Mutating a nanobody against an XRE family transcriptional regulator

The target was an XRE family transcriptional regulator from Enterobacterales, possibly a single domain of it: MLKSSEVKLAKIIADLAIFLEFTSEELLDPDAAVEAMEQVAAELQLLDDEERSNLANIFIDLSNEYEGDKSEYVRDLPESLGLI

The starting nanobody, numbered sequentially along its chain, was: QVQLQESGGGLVQAGGSLRLSCAASGRTSRARIMGWFRKAPGKEREFVAAIIRTRGKTYYADSVKGRFAFSRDNAKNTVYLQMNSLKPEDTAVYYCVATLRFSRFHPDEEEYDYWGQGTQVTVSS

Folding the sequences together gives this model.
């Protein structure tokens, strides 16, 4: 059973990642958005194998709380973030 | 089973043009970076061009810069490589490539997880 705090932190990461990915180019520089996500991915890749696997599973479960393109984007986060 | 499907290759005279297409399906329809590598006889595979799907920024190998133009049609999950002013040294099998990872562009083939089967481009003198 996963800790409530880990699930809450993962949801925060997902919501921020969605903001960076889906905010219009007129409001948010796409290169800055990618740089931010590269830094997030680099930090998360410091987790050990078990921690990365647990986080990946949390993102997959969380994807069901979103609709359409956002749900698919969250489901792909484990690969995009290099956790798997 | 094929997630990246190339088309548009063929035979063309030097100075001519071709447009390659790569249709993405499955997971690759959401790829962050798509690109092209090529393999000429007797040479190693080399980077040709890449595009960041959501932002449209493009990258080119020096040998093709100014002659090749990369574009996308996100509604069809398809990218295009317009190849102009073709030279005999452009003769190669062209491979569509993709990655879903958050990373800055890098021309190493190891950065791309998904590879198409390739399409032959032959430029006659």
């Amino acid at each position: 059973m996963l800790k409530s705090s880990e699930v809450k932190l993962a949801k925060i990461i997902a919501d921020l990642a969605i903001f960076l990915e889906f905010t219009s180019e007129e409001l948010l520089d796409p290169d800055a958005a990618v740089e931010a996500m590269e830094q997030v991915a680099a930090e998360l890749q410091l987790l050990d194998d078990e921690e990365r696997s647990n986080l990946a599973n949390i993102f997959i479960d969380l994807s069901n709380e979103y609709e359409g393109d956002k749900s698919e984007y969250v489901r792909d986060l484990p690969e995009s973030l290099g956790l798997i | 089973q094929v997630q990246l499907q190339e088309s548009g290759g063929g035979l063309v005279q030097a100075g001519g043009s071709l447009r390659l297409s790569c249709a993405a399906s499955g997971r690759t329809s959401r790829a962050r970076i798509m690109g092209w590598f090529r393999k000429a006889p007797g040479k190693e595979r080399e980077f040709v061009a890449a595009i960041i799907r959501t932002r449209g920024k493009t990258y080119y190998a020096d040998s093709v810069k100014g002659r090749f133009a990369f574009s996308r049609d996100n509604a069809k999950n398809t990218v295009y490589l317009q190849m102009n002013s073709l030279k005999p040294e452009d003769t190669a099998v062209y491979y569509c490539v993709a990655t879903l990872r958050f990373s800055r562009f890098h021309p190493d083939e190891e950065e791309y997880d998904y590879w198409g089967q390739g399409t032959q481009v032959t430029v006659s003198s």

Every structure and binding outcome described here came from computation, and none was measured.

The first candidate, R101K with D113S in CDR3, was predicted to be affinity-preserving. The starting design had no reliable pose, so there were no earlier contacts to compare. In the candidate, K101 only grazed target E79 and S80, and S113 grazed E79, which suggested that neither offered much grip. The starting design remained the template, the base for further mutations.

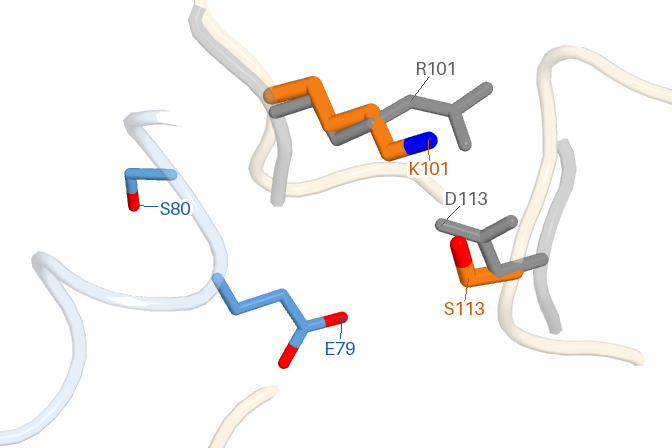
R101K and D113S near target E79 and S80, with old side chains in gray, new ones in orange and target residues in blue. The close-ups each come from a single predicted structure, whose polar contacts are dashed; the text follows the consensus of the predictions, so the two can differ.

Between the template and a candidate carrying T54N in CDR2 and F102H in CDR3, the better predicted binder was the template. Neither could be placed on the target with confidence, so contacts could not explain the difference. Both mutations were dropped.

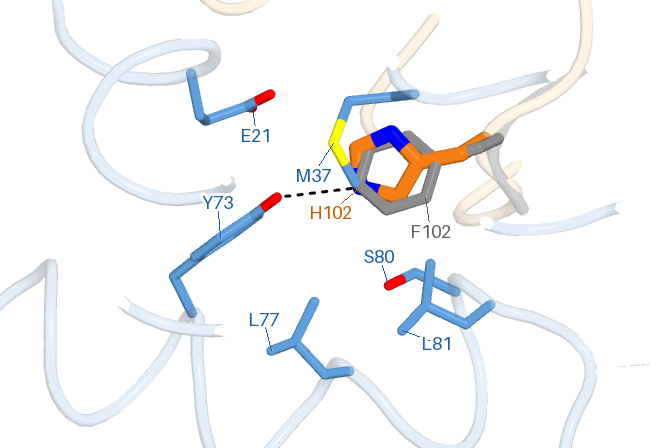
F102H with target E21, M37, Y73, L77, S80 and L81.

With I33N in CDR1 and H106R in CDR3, the nanobody was expected to bind more tightly. A credible pose emerged in which R106 formed a salt bridge with target E38, while N33 made no lasting contact. Arginine is longer than histidine and more reliably positive, which plausibly suited this acidic helix, although an indirect effect of N33 could not be excluded. This candidate became the template.

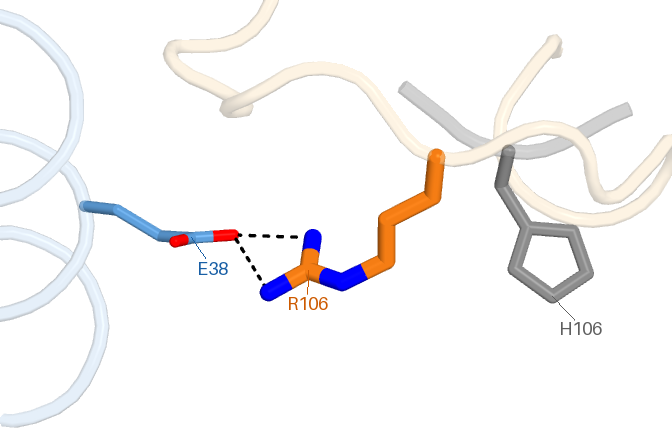
H106R beside target E38.

For R32N in CDR1 with F102N in CDR3, the prediction was that binding fell sharply. In the template, R32 formed a salt bridge with target E21. F102 lay against target M37, Y73, L77, S80 and L81, and its backbone hydrogen-bonded to that of S80. Asparagine could supply neither the charge nor the broad nonpolar surface, and the candidate lost its defined pose. It was discarded.

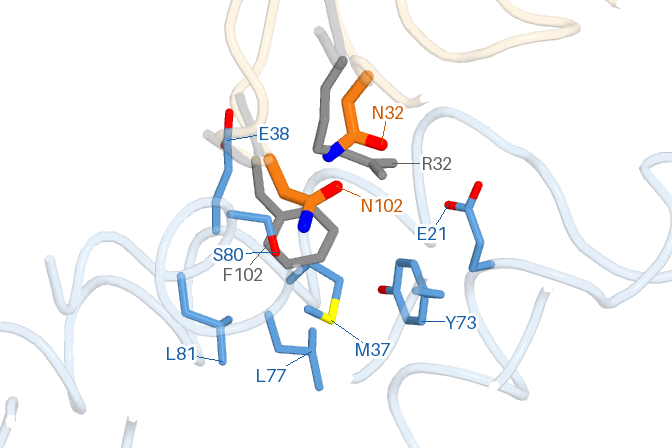
F102N and R32N with target E21, M37, E38, Y73, L77, S80 and L81.

The candidate with R27K in CDR1 and F102W in CDR3 was predicted to be strongly affinity-lowering. R27 had paired with target E79, and F102 had occupied the largely hydrophobic patch around target M37 and L81. Although both mutations kept the general chemistry, no dependable pose remained. Tryptophan may have been too bulky, or lysine a poor substitute for arginine's reach, and the template was kept.

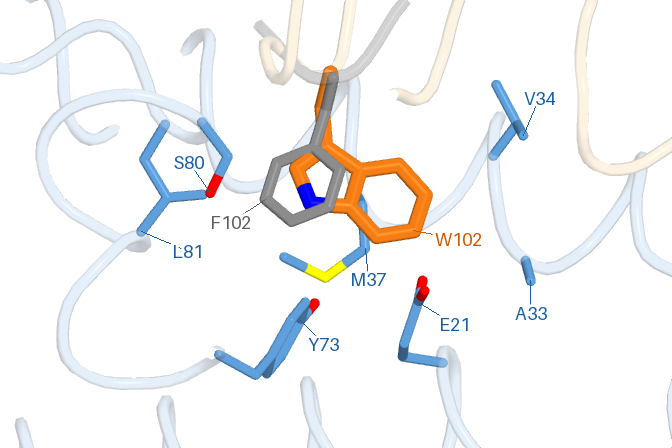
F102W with target E21, A33, V34, M37, Y73, S80 and L81.

Of the template and a candidate with T28H and R32Y, both in CDR1, the candidate was the better predicted binder. T28 had made no stable contact, whereas H28 rested against target D76 and hydrogen-bonded to it. Y32 gave up the salt bridge to target E21 and found no steady partner, so that bridge appeared dispensable.

Elsewhere, binder I52 gained packing on target V34, and binder D113 came near the like charge of target E79. Binder R30 lost its bridge to target D76, and R55 its hydrogen bond to the backbone of target T23. The new histidine contact was a plausible source of the net gain, though it was not tested alone. Both mutations entered the template.

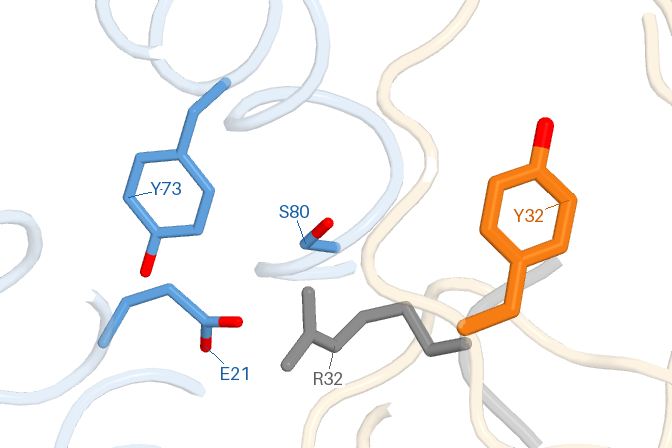
R32Y with target E21, Y73 and S80.

With H28R in CDR1 and G56V in CDR2, the nanobody was expected to bind about as tightly as before. R28 replaced the hydrogen bond to target D76 with a salt bridge and lay against target E72 and Y73. G56 had brushed target P30, but V56 had no regular contact. The pose shifted, pairing binder R27 with target E72 but also bringing it near the positive target R75, while binder I52 and R53 left target V34. Gains and losses seemed to cancel, and the template stayed unchanged.

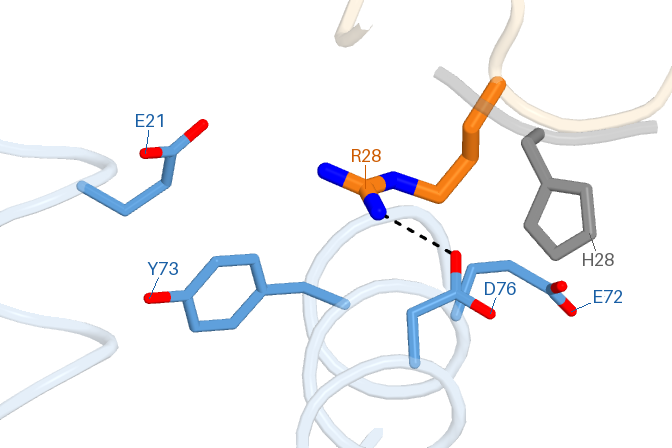
H28R with target E21, E72, Y73 and D76, the old binder overlaid on the new pose.

The computed call for S29F in CDR1 with I52Y in CDR2 was that binding went down. S29 had lightly touched target E72 and D76, whereas F29 found no steady partner. Y52 packed against target V34, as isoleucine had, but binder R53 lost its hold there. Binder H28, R30 and T54 gained polar contacts with target E72, D69 and E21, respectively, so the contacts did not readily explain the decline. Neither mutation was kept.

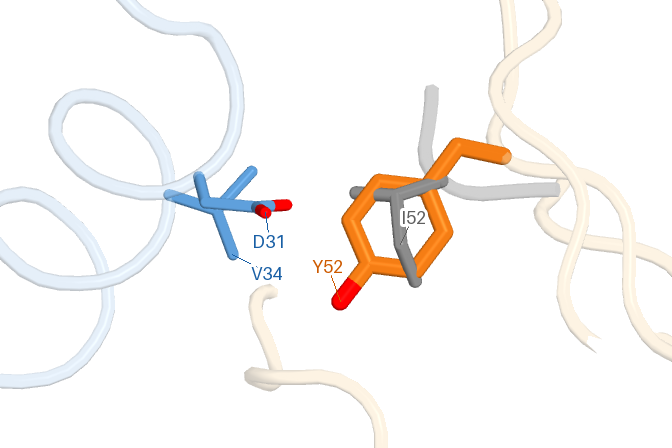
I52Y beside target D31 and V34.

H28W in CDR1 with R101Y in CDR3 was classed as strongly affinity-lowering in the model. H28 had bonded to target D76, while R101 had only skimmed target E79 and S80. The candidate could not be placed reliably. Tryptophan may have fitted poorly beside D76, and tyrosine removed a positive charge near an acidic surface. The template was retained.

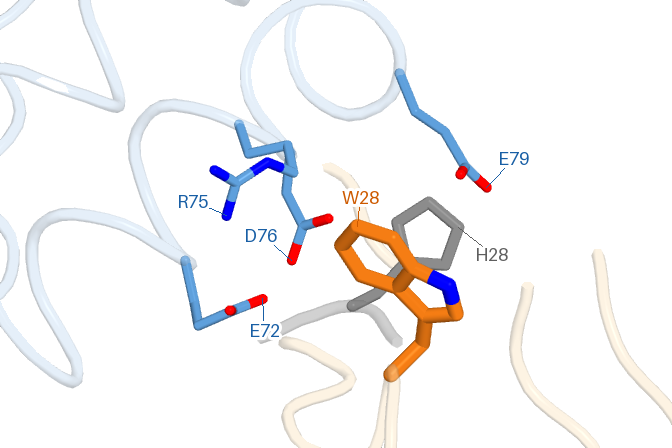
H28W with target E72, R75, D76 and E79, the variant overlaid on the earlier design's pose.

Compared with a candidate carrying H28A in CDR1 and R101K in CDR3, the template was by far the better predicted binder. Alanine lost the hydrogen bond and packing at target D76, while K101 remained peripheral, grazing target E79, S80 and G82. In a shifted pose, binder R30 bridged to D76 and Y32 reached target E21 and V34, but binder R53 left V34. Because position 101 changed so little, the missing histidine was the likelier cause. The candidate was set aside.

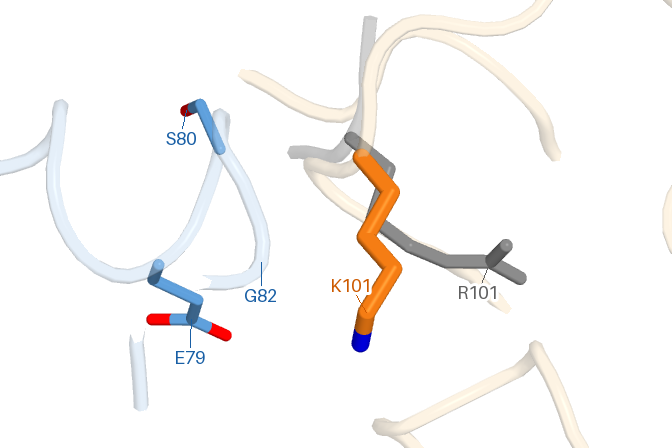
R101K near target E79, S80 and G82.

With L100F and F102P in CDR3, the nanobody was expected to bind much less tightly. L100 had packed against target E79, and the backbones of both L100 and F102 had hydrogen-bonded to target S80. No convincing pose survived. Proline lacks a backbone NH, restricts the loop and could hardly cover the patch that F102 had filled, while the larger F100 may have added crowding. Both were rejected.

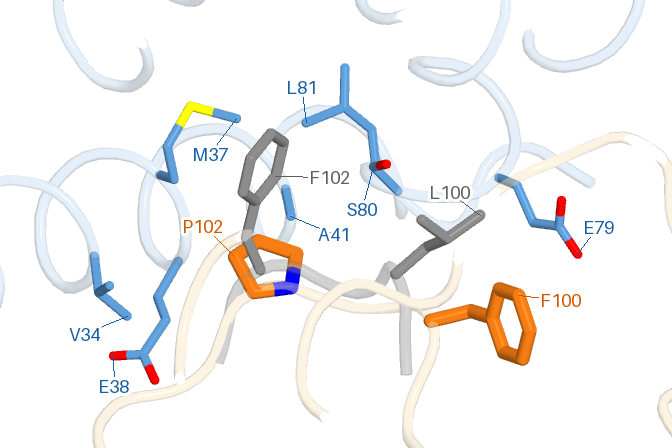
F102P and L100F with target V34, M37, E38, A41, E79, S80 and L81.

For R101K with F102L, both in CDR3, predicted binding was sharply down. R101 had contributed only marginal contacts, whereas F102 had spanned target M37, Y73, L77, S80 and L81. The candidate had no trustworthy pose. This suggested that hydrophobicity alone was insufficient and that the flat phenyl ring mattered, although lysine may have shared the blame. The template stood.

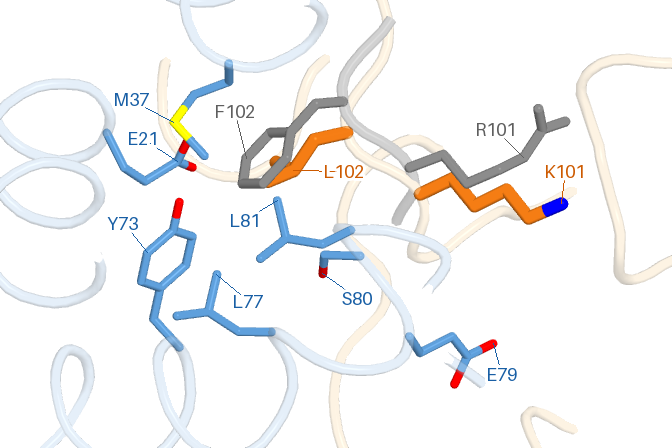
F102L and R101K with target E21, M37, Y73, L77, E79, S80 and L81.

The pair G56R in CDR2 and Y114M in CDR3 was predicted to be strongly affinity-lowering. G56 had just touched target P30, and Y114 had hydrogen-bonded to target E79, but neither replacement made a stable contact. A new backbone hydrogen bond from binder R104 to target E38 did not compensate. Methionine's lack of a hydroxyl offered one explanation, and the loss of glycine's flexibility another. The pair was not carried forward.

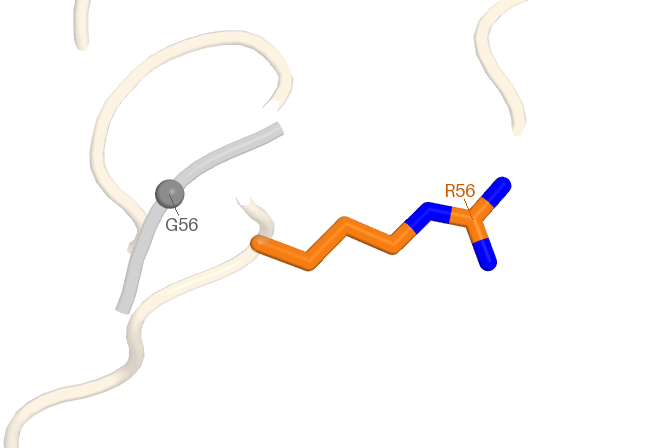
G56R, with the old binder overlaid on the new pose and no target residue close enough to be drawn.

Between the template and a candidate with F102S and Y114K in CDR3, the prediction favored the template by a wide margin. The mutations removed both the ring on the target's hydrophobic patch and the tyrosine bonded to target E79, and the pose became uncertain. Serine was probably too small and polar for the patch, and lysine's potential attraction to E79 brought no rescue. The candidate was dropped.

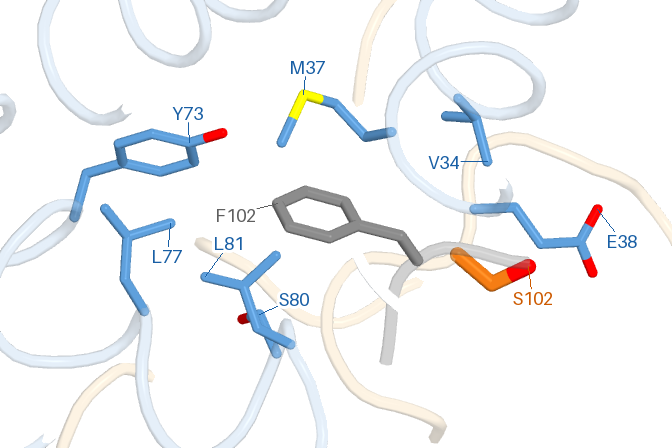
F102S with target V34, M37, E38, Y73, L77, S80 and L81, the variant overlaid on the earlier design's pose.

With R53I in CDR2 and L100N in CDR3, the nanobody was expected to bind far more weakly. R53 had formed a salt bridge with target E21 and packed against V34, while L100 had engaged target E79 and S80. No well-defined pose was found. Isoleucine could not pair with glutamate, and asparagine offered less nonpolar surface than leucine, so either loss could have mattered. The template was unchanged.

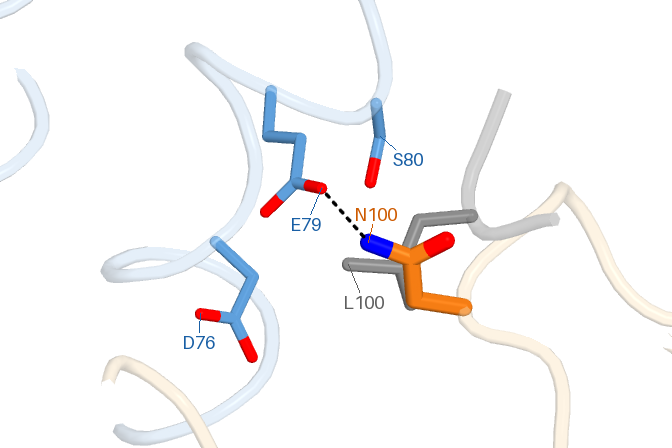
L100N with target D76, E79 and S80.

The call for H28A in CDR1 with R53K in CDR2 was a large fall in predicted binding. A28 again made no steady contact, and K53 paired with target D76 instead of E21. As the pose moved, binder R30 settled against D76 and Y32 against E21. However, binder I52 left target V34 and L100 lost its backbone bond to target S80, and easing the repulsion between binder D113 and target E79 did not offset this. Keeping the charge at position 53 had not preserved its partner, though H28A might have accounted for the fall. Both mutations were discarded.

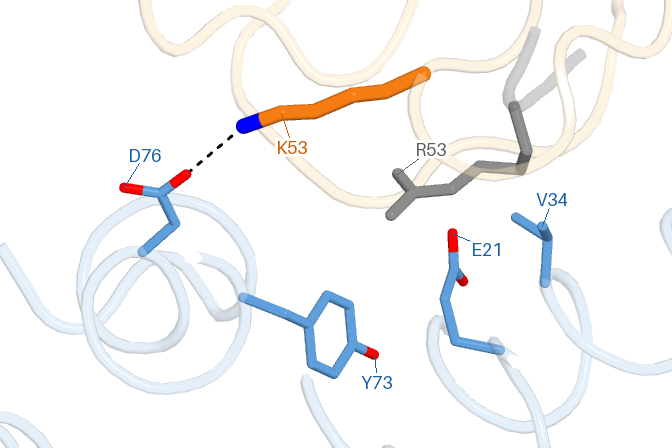
R53K with target E21, V34, Y73 and D76.

The candidate with T54Y and K57I in CDR2 was predicted to be affinity-enhancing. T54 had lacked a steady contact, whereas Y54 packed against target E21, F22, D69 and Y73. K57 had barely reached target D31, while I57 rested on E25 in a target loop. Binder R27 and R30 gained salt bridges to target E72 and D69, respectively, and H28 hydrogen-bonded to E72. The added packing and polar contacts apparently outweighed the loss of binder I52 and R53 from target V34 and of the bridge from R106 to target E38. Both mutations were kept.

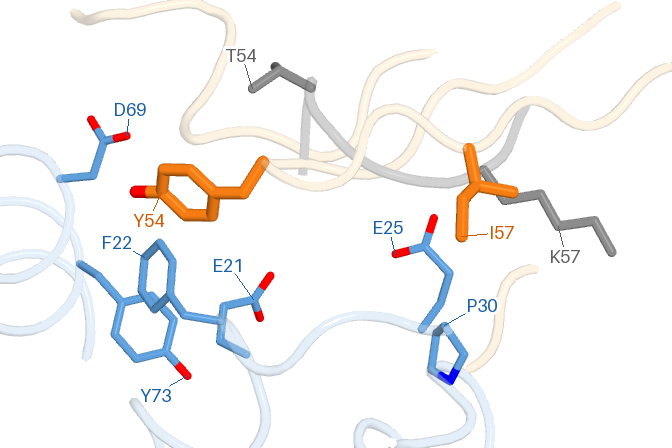
T54Y and K57I with target E21, F22, E25, P30, D69 and Y73, the old binder overlaid on the new pose.

This candidate was the best overall, carrying T28H, R32Y, I33N, T54Y, K57I and H106R. Its predicted binding was far better than that of the starting design, although its modelled interface was only moderately confident.

Its sequence was: QVQLQESGGGLVQAGGSLRLSCAASGRHSRAYNMGWFRKAPGKEREFVAAIIRYRGITYYADSVKGRFAFSRDNAKNTVYLQMNSLKPEDTAVYYCVATLRFSRFRPDEEEYDYWGQGTQVTVSS

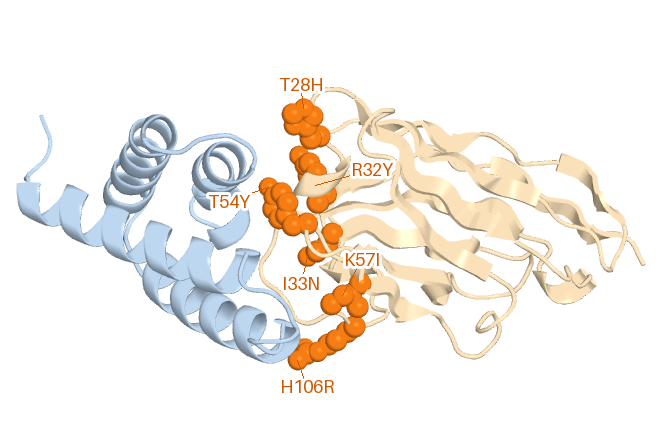
The final complex, with the target in pale blue, the binder in pale orange and side chains that differ from the start as orange spheres.

Taken together, the predictions favored a hydrophobic anchor surrounded by partners for the target's acidic residues. The anchor was binder F102, on target M37, Y73, L77 and L81, with the backbone at binder positions 100 and 102 bonded to target S80. Leucine suited position 100. In CDR2, the favored combination was an aromatic residue at 54, against target F22 and Y73, and a nonpolar one at 57, against target E25.

Around these, the models favored arginines at binder positions 27 and 30 for target D69, E72 and D76, at 53 for target E21, and at 104 for target E35. Binder R55 bonded to the target backbone at L20, E21 and T23. Position 28 suited a polar hydrogen-bond donor, histidine or arginine, and position 114 a tyrosine bonded to target E79. Binder D113 remained close to that same glutamate, an unresolved pairing of like charges.

The predictions disfavored every tested replacement of F102, alanine or tryptophan at 28, and changes to R53, L100 or Y114. Since mutations always came in pairs, these cautions were inferences, best supported for F102.